The target was Gar1, a component of the H/ACA RNA-protein complex, from Methanococcales.

Target sequence: MKKIKILHKTPKGRIIGRTDRQPPLNAIVFLKTGDKTKLGKIYDVFGPVNKPYVEIIPFNSKVGSRALEVGEAIISDAKRGQKKRYKKRSR

Starting minibinder sequence: SKIFQRKFKKVLNEIIELVKSKGIEVQVIDEEKNAALLFKLTKDGKELLLVLDYVIRDDGSPGLAVQVKDKEILKQSNEIVKRIMN

Modelled complex:
């Protein structure tokens, strides 16, 4: 499980963090909270190869601002999210 | 090594003075001892990020690298690194 330390929010609302390995571009990032709220997607990776900075585009400004308060996020690329299927309605 | 750390600090100070001479406000927003610094550069409400990064050269010797999305700042920062590290 890859952790991101949240460092900064740019004037355009992008979130800058740091992690200990190269994450996939477009990977989904979650706030490190009990409910694992979705933060956004990795847009860019820069800085040191072995401990890079990441630029995250948050899904909305509210969750982006919350990222600074929480201070940590998680990249989970170990599995795809499961899609809930609706079965035919029972009577 | 003490010599590398002195060169690191000299490069750091000269890059800071370079950006300040252009009317740019500089703030360190992340620092890892002997590894990397992340600067926020602000002018006229616009922001750039600059990384000063510890690197290992191909021959195993220590070096420094700069990353910033501004051609002039990058060129002048690289000139500072080259002069001090060489």

All structures and binding outcomes described here were computed by a predictive model, not measured.

The first variant carried p.Glu47Thr, in the binder's third strand, where the glutamate had hydrogen-bonded to target His8 and rested against His8 and Pro11. Relative to the starting design, predicted binding deteriorated sharply. No reliable bound arrangement emerged, perhaps because threonine was too short to reach the same partners.

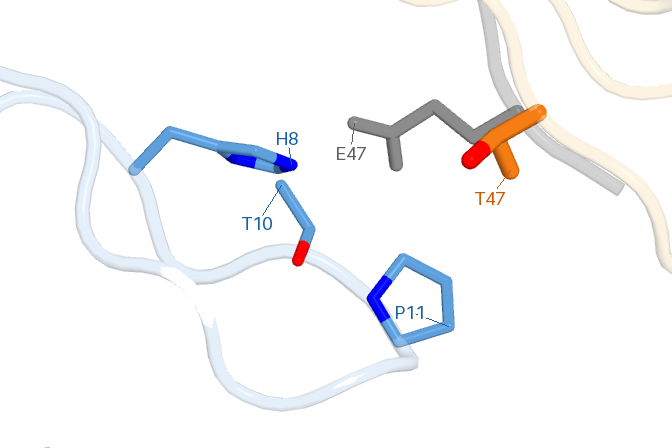
The p.Glu47Thr site, with the old side chain in gray, the new one in orange, and target His8, Thr10 and Pro11 in blue. Each close-up shows one of several predicted models, with close polar atoms joined by dashes; only those that persist from model to model count as bonds in the text.

In the same strand, p.Leu49Asn replaced a leucine that lay against target Ile16. Incorporating it reduced predicted affinity. The asparagine touched target Phe46 instead, while binder Glu47 left target His8 for Thr10 and Lys12. In this setting, the new contacts apparently did not repay those lost.

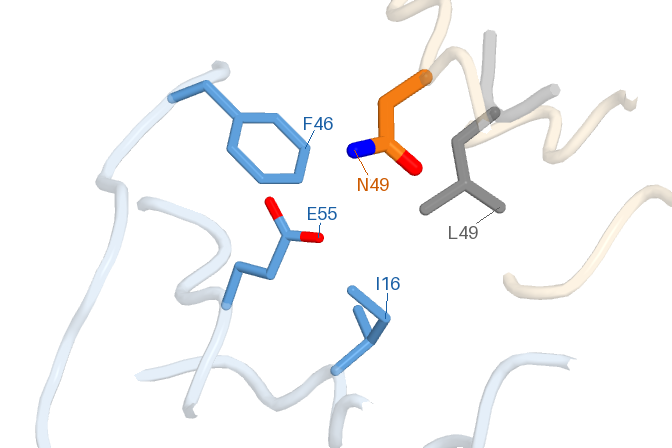
The p.Leu49Asn site with target Ile16, Phe46 and Glu55.

Next came p.Val51Ala + p.Gln67Gly. Binder Val51, in the third strand, had nestled against target Phe46, Gly47 and Tyr53, and binder Gln67, in the fourth, had hydrogen-bonded to the backbone of that glycine. Modelled binding was far weaker than that of the starting design, with no credible complex. Both side chains shrank, probably leaving a gap, but their effects could not be separated.

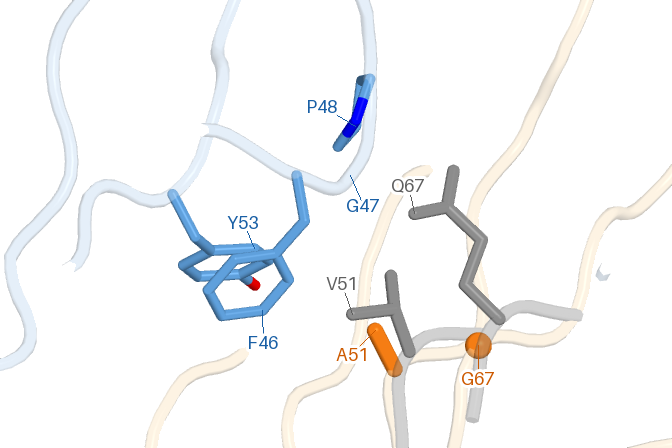
The p.Val51Ala + p.Gln67Gly sites with target Phe46, Gly47, Pro48 and Tyr53.

The mutation p.Leu49Ala shortened the leucine that touched target Ile16. The prediction: a much worse binder. It could not be placed reliably on the target, suggesting that a methyl group reached neither Ile16 nor the alternative partner that asparagine had found.

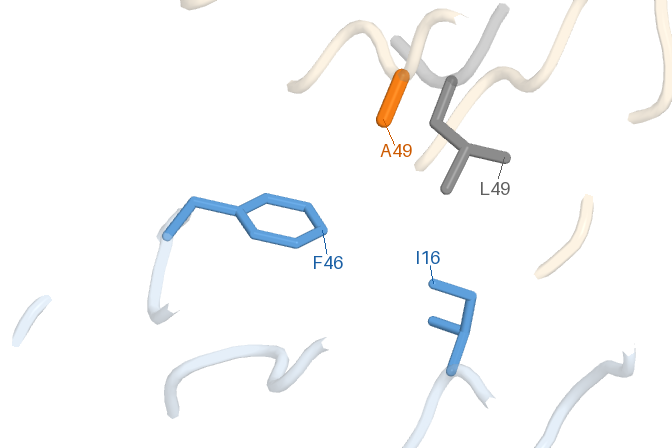
The p.Leu49Ala site with target Ile16 and Phe46.

In the first strand, p.Ile29Gln + p.Asp30Val changed an isoleucine that touched target His8 and an aspartate that salt-bridged to target Arg18, hydrogen-bonded to target Tyr53 and lay against Leu7 and Tyr53. Computed affinity seemed far lower than that of the starting design. No dependable complex formed. Losing the carboxylate was a plausible cause, although the glutamine may also have contributed.

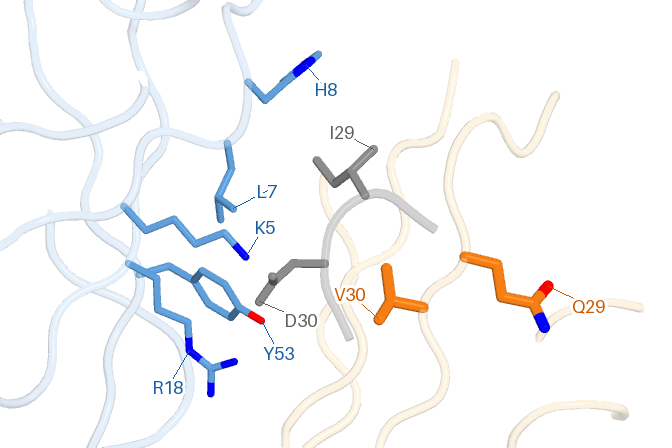
The p.Ile29Gln + p.Asp30Val variant laid onto the earlier pose, with target Lys5, Leu7, His8, Arg18 and Tyr53.

The variant p.Glu32Asp + p.Val68Ile altered a first-strand glutamate, salt-bridged to target Arg18 and Lys51, and a loop valine with no steady target contact. The pair amounted to a predicted upgrade to binding and was carried forward. Binder Asp32 kept both bridges and also settled against Arg18, while binder Ile68 made no lasting contact. The shorter acid may have fitted these basic residues more snugly, but neither mutation was tested alone.

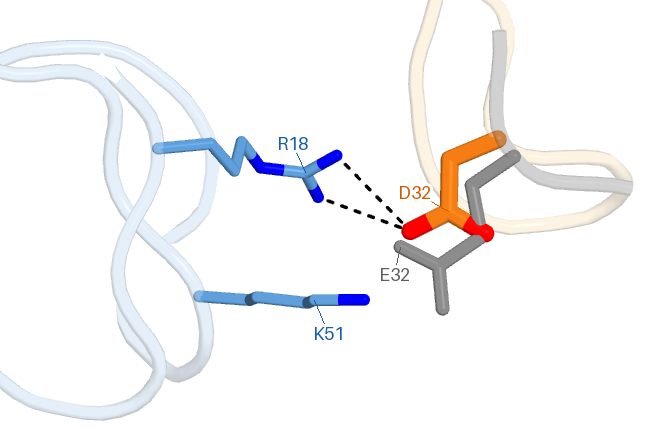
The p.Glu32Asp site with target Arg18 and Lys51.

In the third strand, p.Asp53Tyr replaced an aspartate that touched target Pro48. Relative to the best design so far, predicted binding improved, and the mutation was kept. The tyrosine covered target Gly47 as well as Pro48. Elsewhere, binder Ile29 gained target Leu7, and binder Gln67 lost its packing against Gly47 but kept its hydrogen bond. An aromatic ring probably suited this uncharged loop better than a carboxylate, since proline packs well against flat rings.

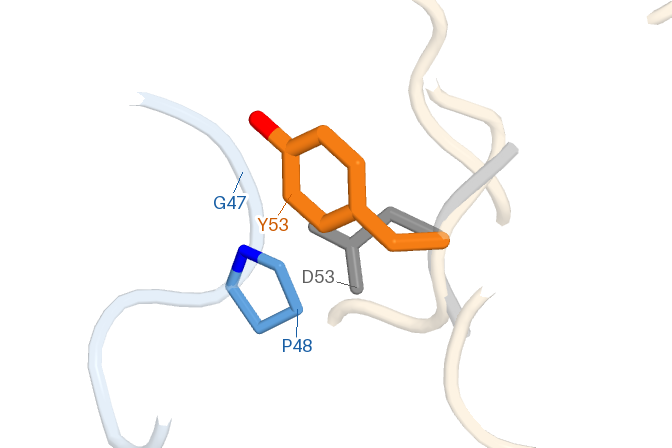
The p.Asp53Tyr site with target Gly47 and Pro48.

The mutation p.Val51Thr exchanged a methyl group for a hydroxyl on the residue seated against target Phe46, Gly47 and Tyr53. Incorporating it greatly reduced predicted affinity and left no trustworthy bound structure. Because threonine and valine have nearly the same shape, the likely cost was burying a polar group among aromatic rings.

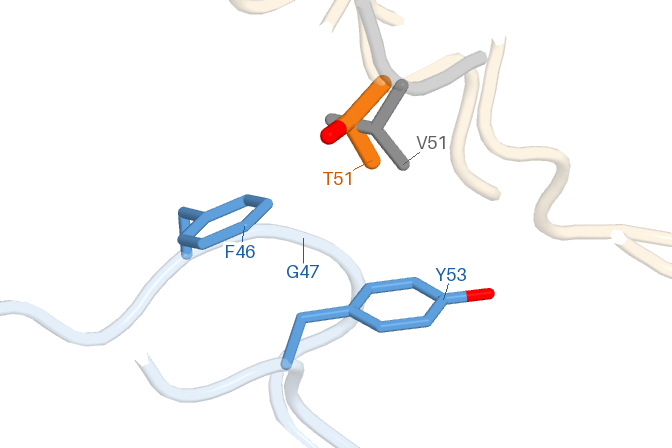
The p.Val51Thr variant laid onto the earlier pose, with target Phe46, Gly47 and Tyr53.

The variant p.Asp30Lys + p.Val51Ile changed that same valine and the aspartate paired with target Arg18. Its modelled binding was far weaker than that of the best design so far, and its placement was uncertain. Lysine may have repelled the arginine, isoleucine may have crowded the valine's site, or both.

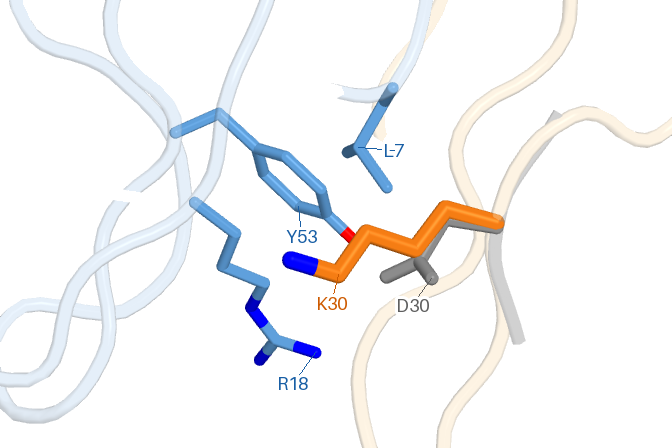
The p.Asp30Lys site, with the variant laid onto the earlier pose beside target Leu7, Arg18 and Tyr53.

In p.Ile24Met + p.Tyr53Trp, a loop isoleucine without steady target contact changed along with the tyrosine covering target Gly47 and Pro48. The prediction: a worse binder. Tryptophan touched the same residues, but the binder shifted. Its Ala35, Leu37 and Phe39 met the target, while its Ile29 left target Leu7 and His8. The larger ring may have forced this move, though a role for methionine was not excluded.

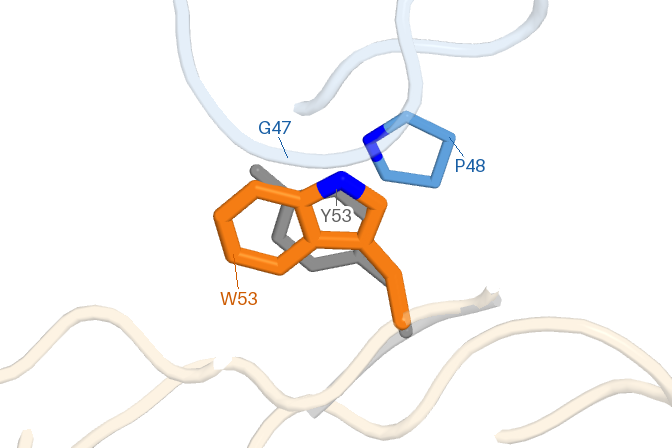
The p.Tyr53Trp site with target Gly47 and Pro48.

The pair p.Ala36Gln + p.Gln67Leu replaced a second-strand alanine touching target Pro48 and the glutamine bonded to the backbone of target Gly47. Computed affinity appeared far lower than that of the best design so far. Yet binder Gln36 hydrogen-bonded to target Arg18, Tyr53 and the Lys51 backbone, and binder Leu67 touched target Phe46. Losses may have outweighed these gains: the bond to Gly47 vanished, as did the contact of binder Val51 with that glycine.

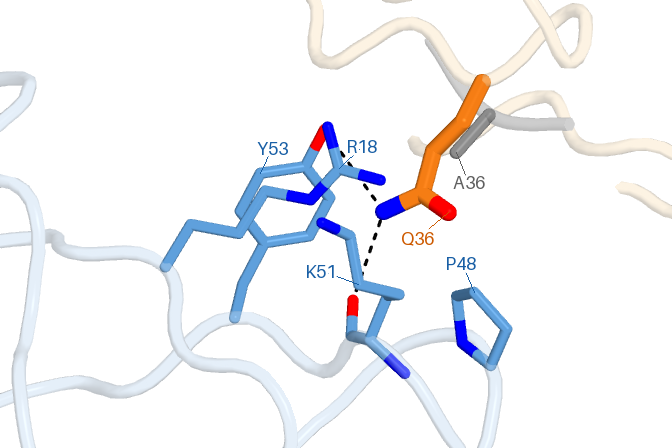
The p.Ala36Gln site with target Arg18, Pro48, Lys51 and Tyr53.

On its own, p.Asp30Gly removed the side chain that engaged target Leu7, Arg18 and Tyr53. This was a severe downgrade to predicted binding, with no convincing complex. Together with the valine and lysine variants, it suggested that the aspartate was an anchor, although glycine could also have loosened the strand.

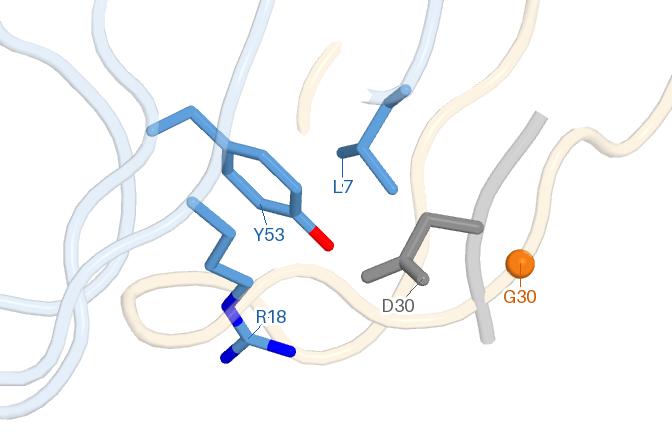
The p.Asp30Gly variant laid onto the earlier pose, with target Leu7, Arg18 and Tyr53.

The variant p.Ala36Ile + p.Tyr53Met changed the alanine beside target Pro48 and the tyrosine over Gly47 and Pro48. Relative to the best design so far, predicted binding deteriorated. Both new residues kept those partners, and the isoleucine also reached target Tyr53. However, binder Ile29 and Asp32 no longer pressed against target Leu7 and Arg18, respectively, hinting at a poorer overall fit.

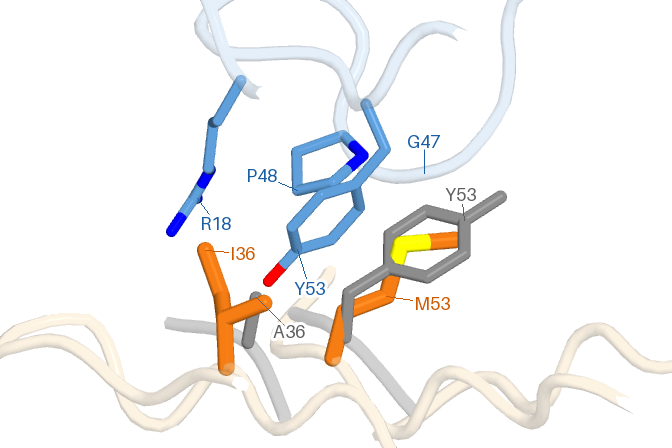
The p.Ala36Ile + p.Tyr53Met sites with target Arg18, Gly47, Pro48 and Tyr53.

The same neighbours of target Pro48 were changed in p.Ala36Gln + p.Tyr53Glu. Incorporating the pair sharply reduced expected affinity, and no reliable arrangement was found. An acid probably suited that loop poorly, but Gln36 had appeared in another heavy loss and could have shared the blame.

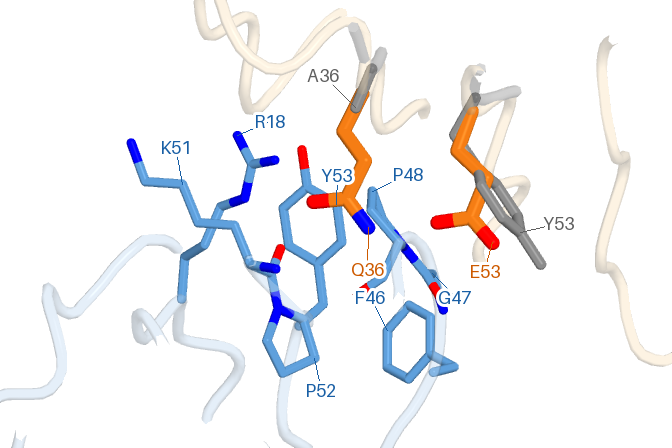
The p.Ala36Gln + p.Tyr53Glu variant laid onto the earlier pose, with target residues including Arg18, Gly47, Pro48 and Tyr53.

With p.Ala36Pro, the alanine against target Pro48 changed alone. This variant's modelled binding was weaker than that of the best design so far. The new proline made no steady target contact, and binder Val51 lost target Gly47. Lacking a backbone amide hydrogen, proline may have distorted the second strand.

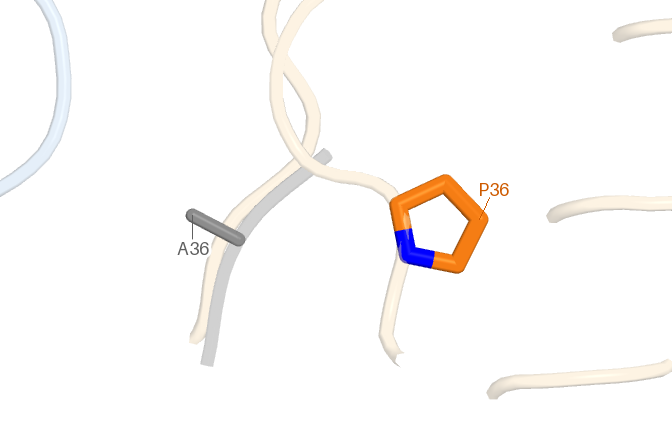
The p.Ala36Pro site, with the old binder laid onto the new pose and no target residue close enough to draw.

In p.Leu38Asn + p.Glu47Leu, the second-strand leucine had rested on target Tyr53, while the glutamate had hydrogen-bonded to target His8 and touched Thr10 and Pro11. The prediction: a far worse binder, without a dependable position on the target. Either the lost nonpolar contact or the lost hydrogen bond could have been responsible.

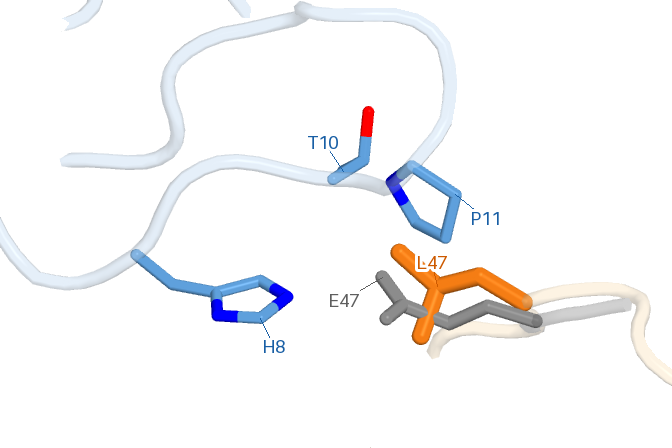
The p.Glu47Leu site, with the variant laid onto the earlier pose beside target His8, Thr10 and Pro11.

The variant p.Lys40Leu + p.Leu49Asn replaced a second-strand lysine that only grazed target His8 and the leucine against target Ile16. Predicted affinity seemed higher than that of the best design so far, and both mutations were kept. Binder Leu40 made no steady target contact, and Asn49 again met target Phe46. Along the binder's second strand, Ala35 took over target Pro48 from Ala36, while Leu37 took over target Tyr53 from Leu38 and also reached Phe46.

This repacking may explain why an asparagine that had been unfavorable alone was now accommodated. The leucine at position 40 could not be given sole credit, because binder positions 32, 53 and 68 had also changed since that earlier test.

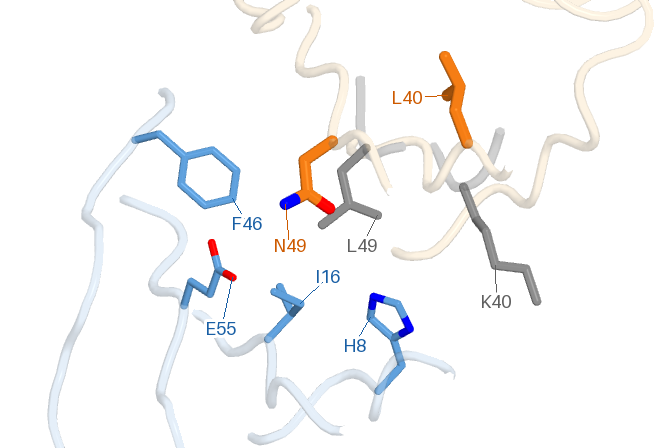
The p.Lys40Leu + p.Leu49Asn sites with target His8, Ile16, Phe46 and Glu55.

The mutation p.Asn49Arg then replaced the asparagine against target Phe46. It was a downgrade to predicted binding. Arginine kept that contact and formed salt bridges with target Asp44 and Glu55, but binder Ile29, Leu37 and Phe39 lost target Leu7, Phe46 and His8, respectively. Making room for the long side chain probably cost more packing than the charge pairs repaid.

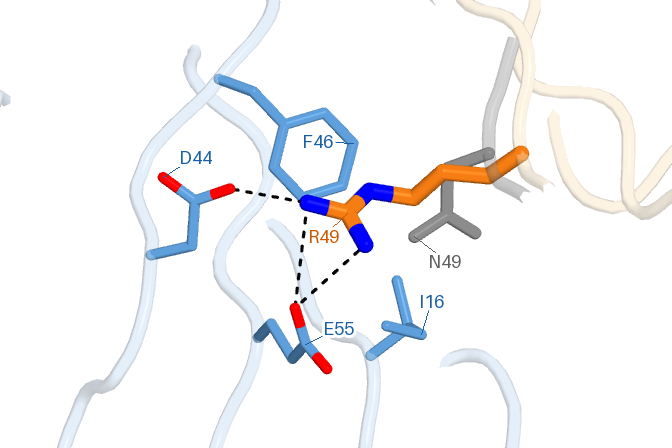
The p.Asn49Arg site with target Ile16, Asp44, Phe46 and Glu55.

The best design overall therefore carried p.Glu32Asp + p.Lys40Leu + p.Leu49Asn + p.Asp53Tyr + p.Val68Ile. It was predicted to bind far better than the starting design, with a confidently modelled interface.

Final sequence: SKIFQRKFKKVLNEIIELVKSKGIEVQVIDEDKNAALLFLLTKDGKELNLVLYYVIRDDGSPGLAVQIKDKEILKQSNEIVKRIMN

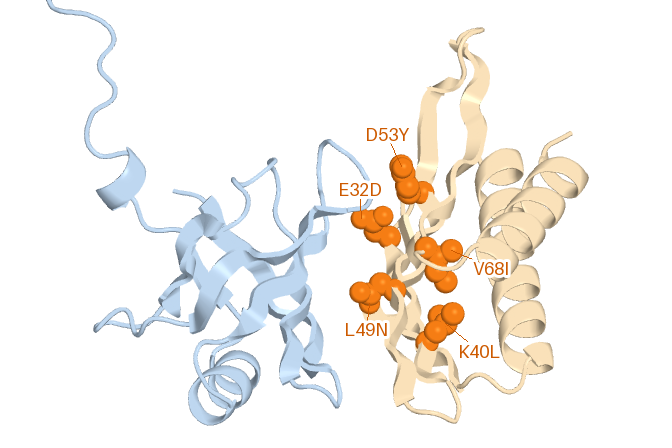
The whole final complex, with the target in pale blue, the binder in pale orange and the side chains that differ from the start as orange spheres.

Taken together, the predictions favored a binder that laid a sheet across target Phe46, Gly47, Pro48 and Tyr53 and covered them with mostly nonpolar side chains. Binder position 51 was best served by valine, and position 53 by tyrosine, which outperformed aspartate directly. Tryptophan, methionine and glutamate there fared worse, though only as members of pairs. Binder Ala35, Leu37 and Asn49 completed this cover, with the value of the asparagine depending on its surroundings, while binder Ile29 and Phe39 packed around target His8.

Around that patch, the predictions favored matched polar partners: aspartates at binder positions 30 and 32 for target Arg18, and glutamate at 47, which ended up bonded to target Thr10 and the Lys12 backbone. The best design also retained Gln67 for the backbone of target Gly47, and Lys69, never varied, for target Asp44. The predictions argued against removing the acid at binder position 30 or 47, making 51 polar, and placing alanine or arginine at 49 or proline at 36. They also disfavored variants that gained hydrogen bonds or salt bridges at the expense of existing packing.